Student: The target is a DUF2513 domain-containing protein from Vibrio: MKRDMSLIRKILICIEDDKDYLDIDGFDSECLRYHALILIKAGLLDGEVRDCLENTSMIPSEVDITRLTWGGHEFLDNIRSEEVWAKIKSEFKDASVSTIVSVGKQLAENFAKNKIQSILSQ

The starting minibinder is: MNPKIREFFEEKVARVAEYQREGFEERADEIAEFFGKYLSERQYEEIKKVAEELKRKYRERNAQ

Co-folded model of the target and the binder:
């Protein structure tokens, strides 16, 4: 199953808003559960994974998200900028989630650095 | 201290306080160190004092 970058951000926003990620339109439940699992394994979400004996998919039958982790909140804040997120989607589409998190942090830090330096030059 | 620098620092720390209970004080210190990379030693000492003040206020708020 291919990773959808736009869905990663959509799920994080959905959880921040205290909504059910399984209600996101345009994706079947297996796809949604796959992405939720990726985000839990990357440490961006807290959640529980359960599987039933009748499940024929490699994707767990239940992926229940509890909350954004501290790292998840930080990552989401870093990618709220459409400019940061667009760059990640275009240049790091196939990179690991840990790489994407690191790049998001680096880009956001460069923005913060530039703001500090701009203030000091005034 | 430059009030815009203080305001920007406080904004970053306040955002973490909204959703971070465990590790908040460690994160606040990390943000202060980040700012310190681009500040003079004197400005960095001032930022560390602001960080201590924000950590104290956080503890007082959560002790109630």
């Amino acid at each position: 199953m291919k990773r959808d970058m736009s869905l990663i951000r959509k799920i994080l926003i959905c959880i921040e808003d205290d909504k059910d990620y399984l209600d996101i339109d345009g994706f079947d439940s297996e796809c949604l559960r796959y992405h939720a699992l990726i985000l839990i394994k990357a440490g961006l979400l807290d959640g529980e994974v359960r599987d039933c004996l009748e499940n024929t998919s490699m994707i767990p039958s239940e992926v229940d998200i509890t909350r954004l982790t501290w790292g998840g909140h930080e990552f989401l804040d870093n990618i709220r900028s459409e400019e940061v997120w667009a760059k990640i989607k275009s240049e790091f589409k196939d990179a690991s989630v840990s790489t994407i998190v690191s790049v998001g942090k680096q880009l956001a830090e460069n923005f913060a650095k530039n703001k500090i330096q701009s203030i000091l030059s005034q | 201290m430059n009030p815009k620098i203080r305001e920007f620092f406080e904004e970053k720390v306040a955002r973490v306080a909204e959703y971070q209970r465990e590790g908040f004080e460690e994160r606040a210190d990390e943000i202060a160190e980040f700012f310190g990379k681009y500040l003079s030693e004197r400005q960095y000492e001032e930022i560390k004092k602001v960080a201590e003040e924000l950590k104290r206020k956080y503890r007082e708020r959560n002790a109630q």

Tutor: All structures and binding outcomes here are model predictions, and experiments might show something different.

Student: The first variant is Y19R/R27K/R42K. What do the original residues touch, and how does it fare?

Tutor: The binder's Y19 rests against target W70 and H73 and hydrogen-bonds to D77. R27 meets target W70 and E74, while R42 has no steady contact. The variant ranks about the same, so the parent sequence stays. R19 forms a salt bridge with target D77 and K27 preserves the old contacts, but binder R15 loses its bridge to target E16, perhaps offsetting any gain.

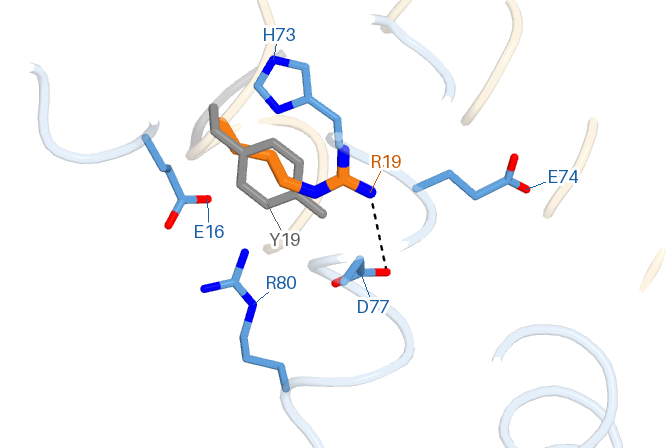
Y19R near target E16, H73, D77 and R80, with the old binder overlaid on the new pose: old side chain gray, new orange, target residues blue. In every panel, a dashed line is a polar contact in that particular model; only those that persist from model to model count as bonds in the text.

Student: What about I5L/Y19G/F35H?

Tutor: Besides Y19, this changes I5 in helix 1, which contacts target I116, I119 and L120, and F35 in helix 2, which contacts I116. It ranks worse and is dropped. The pose shifts, and L5 and G19 only graze the target, although H35 still reaches I116. Lost packing is a plausible cause.

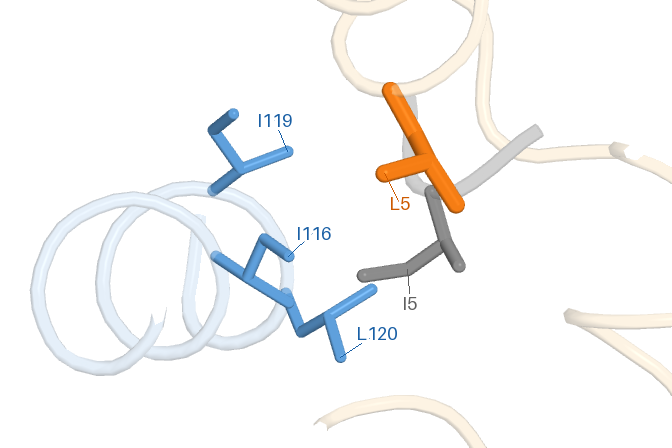
I5L beside target I116, I119 and L120.

Student: I5M/Y19R/Q20G revisits I5 and Y19 and changes loop residue Q20, which hydrogen-bonds to target W70. What happens?

Tutor: It ranks better and becomes the parent sequence. M5 keeps isoleucine's partners, G20 has no steady contact, and R19 lies along target W70, H73 and E74 while bridging to D77. Since Y19R also appears in a tied variant, glycine may help the arginine settle, but no mutation is isolated.

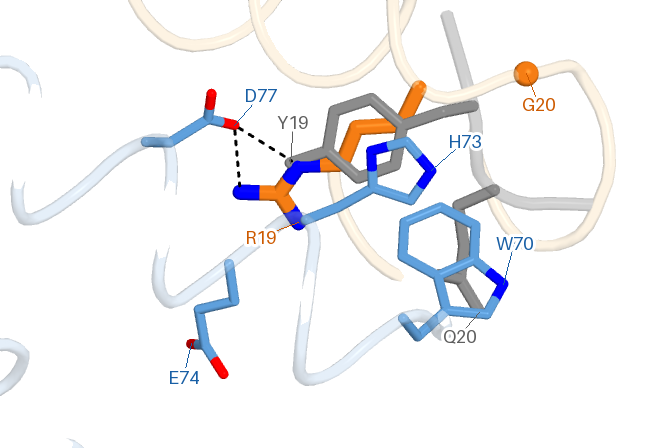
Y19R/Q20G with target W70, H73, E74 and D77.

Student: And R27K/R42K, now that R27 touches only target W70 and R42 still has no partner?

Tutor: The ranking is essentially unchanged, and neither mutation is kept. K27 just brushes W70 and K42 stays out of contact. Both preserve the positive charge, which may be why little changes.

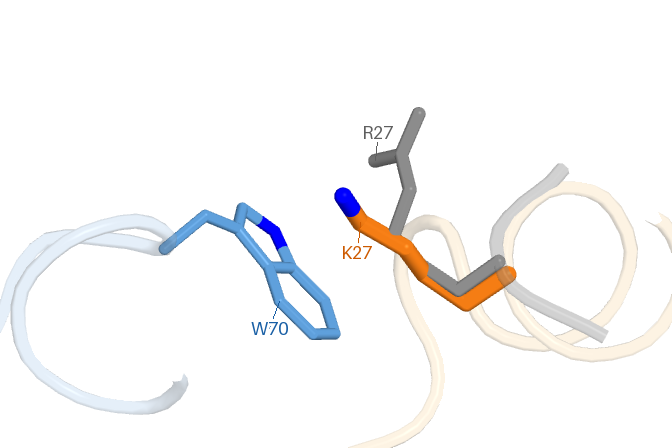
R27K next to target W70.

Student: How does F8L/F34I do?

Tutor: F8 in helix 1 sits against target A112, K115, I116 and I119, and F34 in helix 2 against E109, A112 and I116. This variant ranks far worse and is discarded. No reliable pose emerges, so its contacts are unknown. Smaller aliphatic side chains may fail to cover the target helix as the rings do.

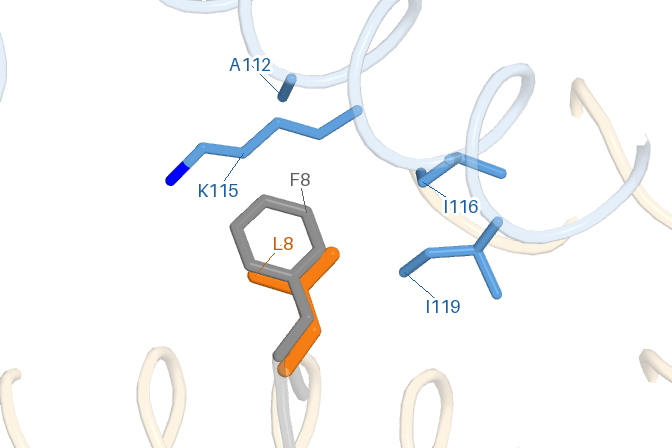
F8L with target A112, K115, I116 and I119.

Student: Next is R27K/Q43E/N62F. R27 leans on target W70; in helix 3, Q43 grazes target L120 and N62 has no steady contact.

Tutor: This ranks better, and all three mutations enter the parent sequence. K27 lies against W70, and both K27 and binder R19 now form salt bridges with target E74. E43 and F62 add no contacts. The charge pairing may help, though R27K brings no gain in the earlier combinations and cannot take the credit alone.

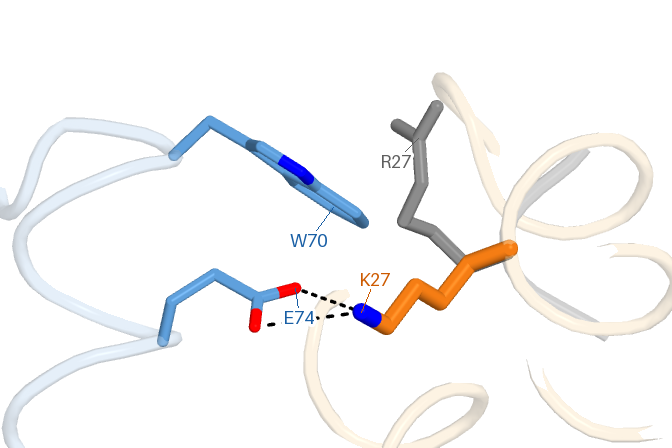
R27K with target W70 and E74.

Student: What does E11R/R15Q do in helix 1?

Tutor: E11 lightly touches target K115, while R15 bridges to target E16 and D77 and lies against R80. The pair ranks worse, so the parent sequence stands. R11 puts a positive charge near K115, Q15 touches D77 without a salt bridge, and binder R19 loses its bridge to target E74. Poorer charge matching is the likely cost.

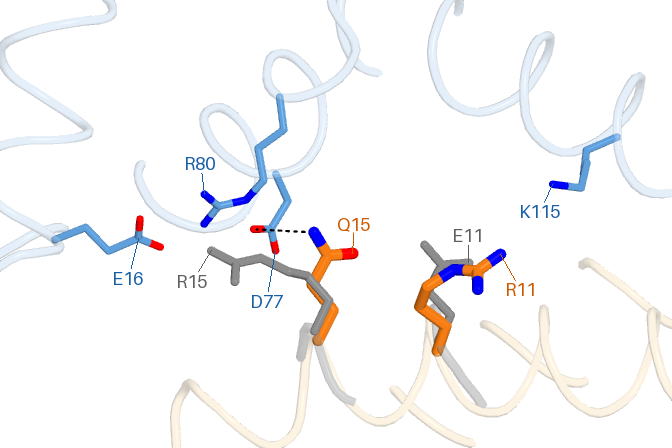
E11R/R15Q among target E16, D77, R80 and K115.

Student: And K4L/F8Y/E43P?

Tutor: K4 contacts target I119 and hydrogen-bonds to Q122, F8 covers the patch around target I116, and E43 grazes target L120. The result ranks far worse and is set aside, with no trustworthy pose. A buried tyrosine hydroxyl, a proline in helix 3 or a lost hydrogen bond could each contribute.

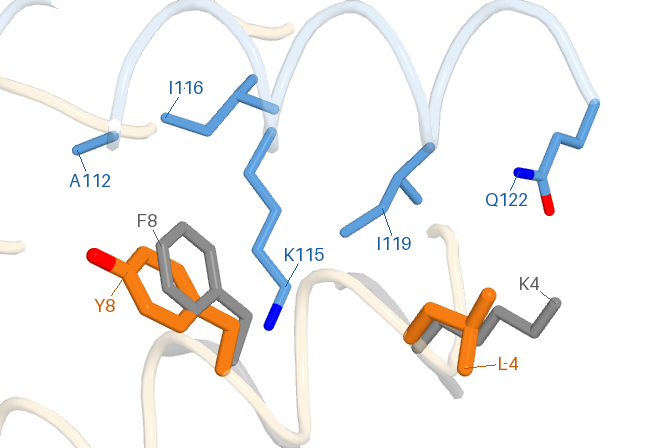
K4L/F8Y laid onto the earlier design's pose, near target A112, K115, I116, I119 and Q122.

Student: F8I/R15Y/R19A changes that same ring and both arginines that pair with target D77. Where does it rank?

Tutor: Far worse, and nothing is kept. Again the binder cannot be placed with confidence. Removing aromatic packing and salt bridges together probably undermines both ends of the interface.

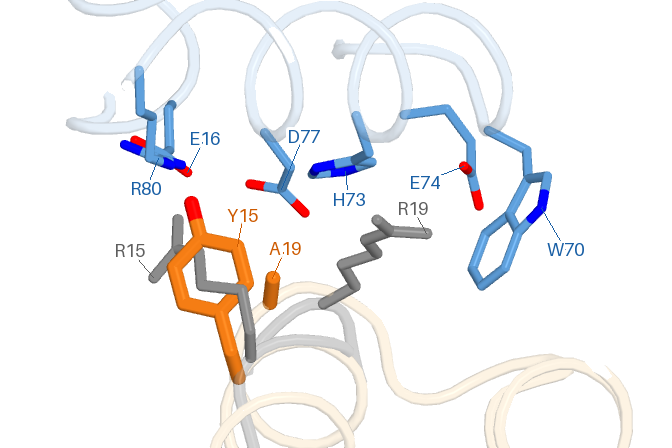
R15Y/R19A laid onto the earlier design's pose, near target E16, W70, H73, E74, D77 and R80.

Student: What about M5I/R21K? M5 touches target I116, I119 and L120, and loop residue R21 has no steady partner.

Tutor: It ranks better, giving a new parent sequence. The restored I5 meets the same residues, K21 stays off the target, and binder F8 loses contact with I119. These contacts don't explain the improvement.

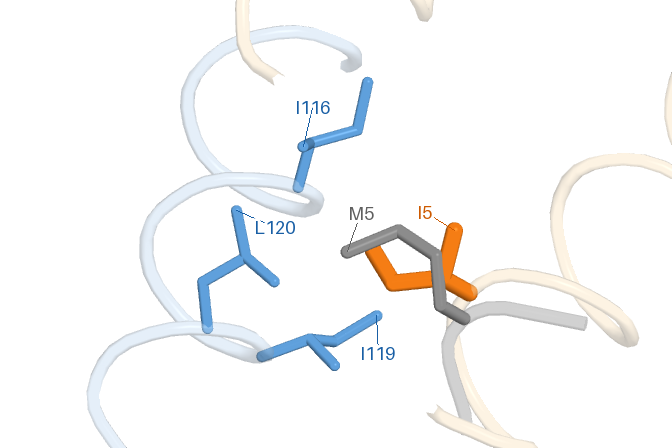
M5I against target I116, I119 and L120.

Student: How does K4E/F34L/E43A compare?

Tutor: In the parent sequence, K4 meets target I119 and Q122, F34 spans target E109, A112, K113 and I116, and E43 skims target L120. The variant ranks far worse and is rejected. L34 reaches only E109, E4 loses the hydrogen bond to Q122, and both A43 and binder L39 lose contact with L120. Thinner coverage of the target helix probably matters.

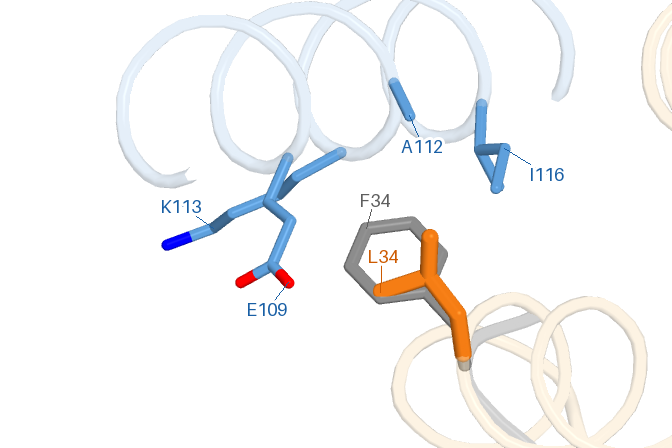
F34L with target E109, A112, K113 and I116.

Student: Then I5M/F8L/L39F? I5 and F8 share target I116, and loop residue L39 rests on target L120.

Tutor: That combination ranks far worse and is not carried forward. M5 and F39 keep their partners, but L8 holds only target K115, giving up A112 and I116. Binder R19 also loses its bridge to target E74, and F34 its contact with target K113. The missing ring is a reasonable suspect, though it isn't tested alone.

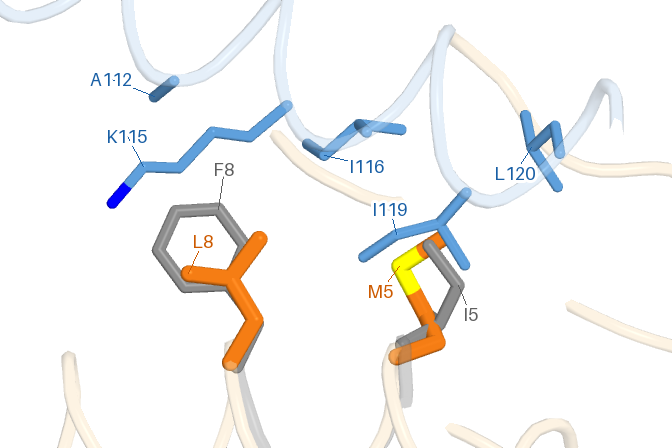
I5M/F8L with target A112, K115, I116, I119 and L120.

Student: In N2F/F34W, N2 is a loop residue brushing target I119, and F34 covers target E109, A112, K113 and I116. What follows?

Tutor: A far worse ranking, so the parent sequence remains. F2 has no steady contact, and W34 keeps all of phenylalanine's partners. The contacts offer no clear explanation, although tryptophan may fit less comfortably.

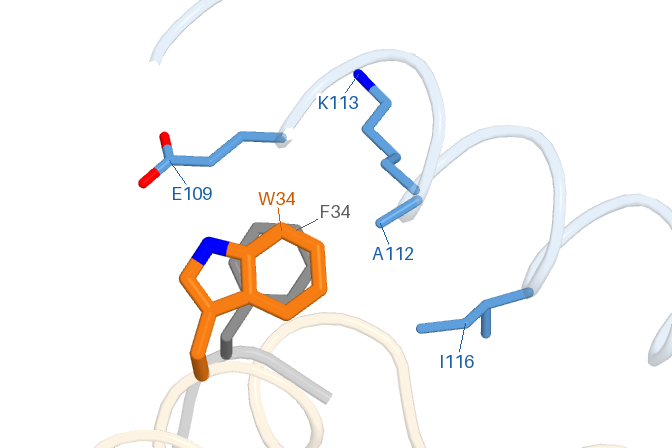
F34W beside target E109, A112, K113 and I116.

Student: What of I5D/F8Y/F34H, where all three original residues contact target I116?

Tutor: It ranks far worse and is dropped. The binder adopts a different pose, with D5 and Y8 on target M58, Y8 hydrogen-bonded to target D51, and H34 to target T56. Charged and polar groups are costly to bury, which likely disfavors the original site. New hydrogen bonds need not mean stronger predicted binding.

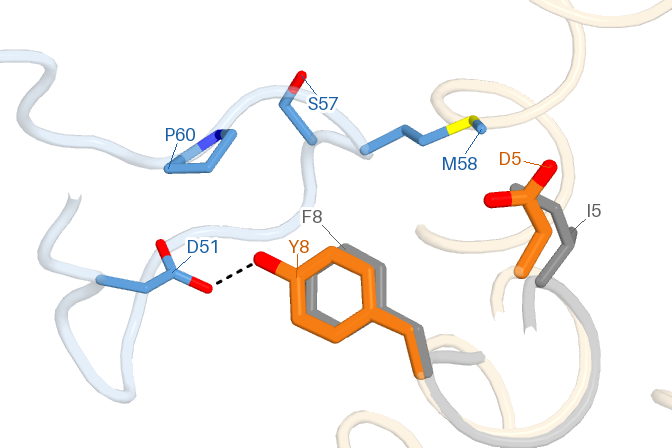
I5D/F8Y near target D51, S57, M58 and P60, with the old binder overlaid on the new pose.

Student: And E11Q/K12E/R15K?

Tutor: E11 and K12 lightly touch target K115 and A112, respectively, while R15 bridges to target D77 and lies against R80. This ranks far worse, leaving the parent sequence in place. Q11 still grazes K115, but E12 and K15 make no steady contact, and binder R19 loses its bridge to target E74. Lysine may lack arginine's reach, and E12 adds negative charge to a helix facing acidic residues.

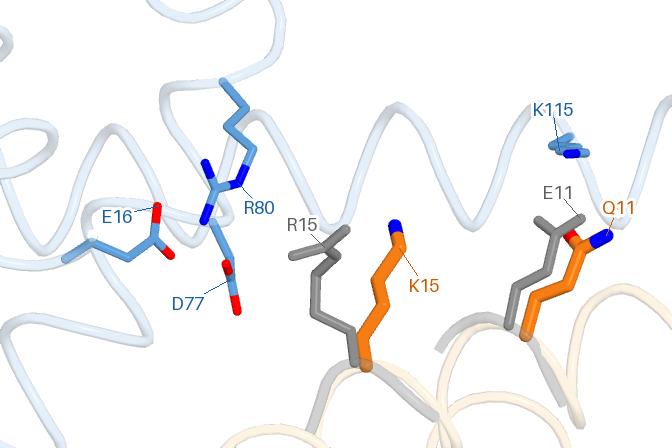
E11Q/R15K with target E16, D77, R80 and K115.

Student: How about F8M/R19Y? F8 contacts target A112, K115 and I116, and R19 pairs with target E74 and D77.

Tutor: It ranks worse and isn't kept. M8 retains the ring's partners, while Y19 lies across target W70, H73 and E74 and hydrogen-bonds to D77. Binder V16 and E22 pick up contacts with W70, apparently too little to offset losing the salt bridges, the ring at position 8, or both.

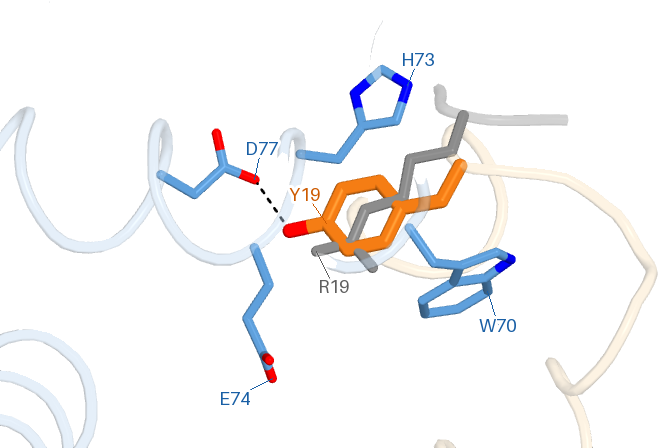
R19Y with target W70, H73, E74 and D77.

Student: K27I/L39M changes the lysine that meets target W70 and E74, and the leucine on target L120. What is the result?

Tutor: The variant ranks far worse and is discarded. I27 still touches W70 but cannot form a salt bridge, M39 scarcely reaches L120, and binder R19 leaves W70. Binder K12 now bridges to E74 instead, so looser packing may matter as much as the missing charge.

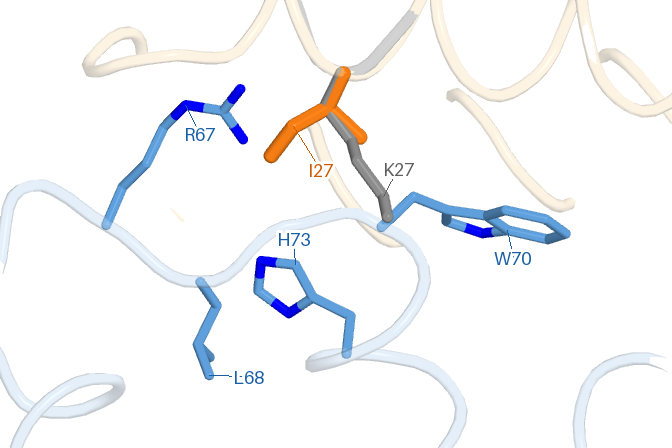
K27I near target R67, L68, W70 and H73, with the old binder overlaid on the new pose.

Student: And E11D/R19Q/L39F?

Tutor: E11 grazes target K115, R19 bridges to target E74 and D77, and L39 sits on target L120. These mutations rank far worse together and are rejected. D11 loses contact, and Q19 keeps target W70 and H73 without any salt bridge. F39 gains target I116 while binder F34 loses it. The lost charge pairing is a likely cause, perhaps along with competition between the rings.

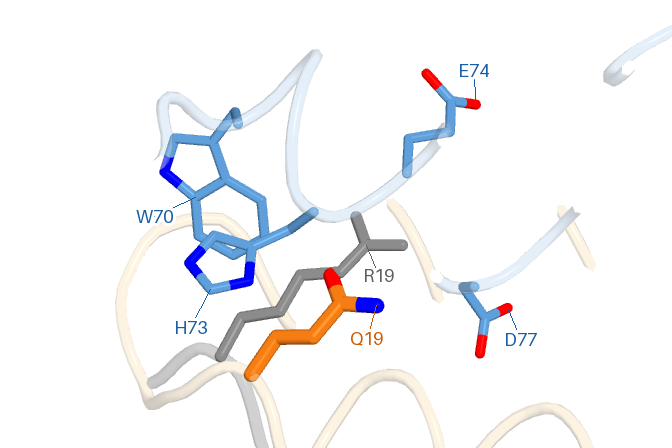
R19Q beside target W70, H73, E74 and D77.

Student: Which design is best overall?

Tutor: The parent sequence left by M5I/R21K: MNPKIREFFEEKVARVAERGKEGFEEKADEIAEFFGKYLSEREYEEIKKVAEELKRKYRERFAQ

It carries Y19R/Q20G/R21K/R27K/Q43E/N62F, ranks far better than the start, and has a confidently predicted interface.

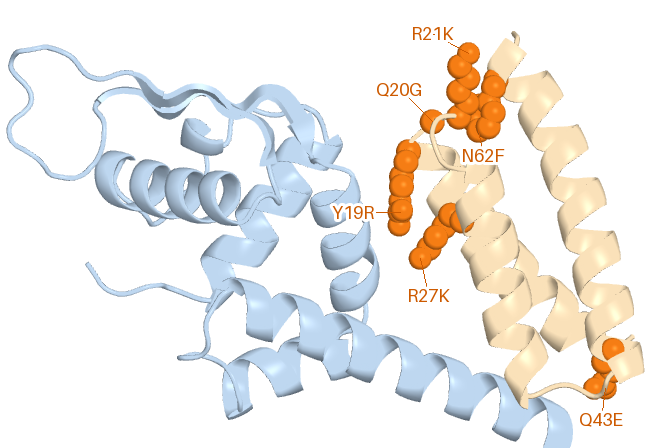
The final complex, target pale blue and binder pale orange, with side chains that differ from the start as orange spheres.

Student: So what does this target want from a binder?

Tutor: The predictions favor hydrophobic coverage of the target helix from E109 to L120, supplied by binder I5, F8, F34, F35, Y38 and L39, with K4 hydrogen-bonding to target Q122. They also favor long, positive side chains around target W70, E74 and D77: arginine at binder positions 15 and 19, and lysine or arginine at 27.

Because the mutations come in groups, individual preferences remain inferences. Still, every variant replacing binder F8, F34, R15, R19 or L39 ranks worse or far worse. The predictions argue against resizing those phenylalanines, making the hydrophobic face polar, or removing the positive charges that pair with the target's acidic patch.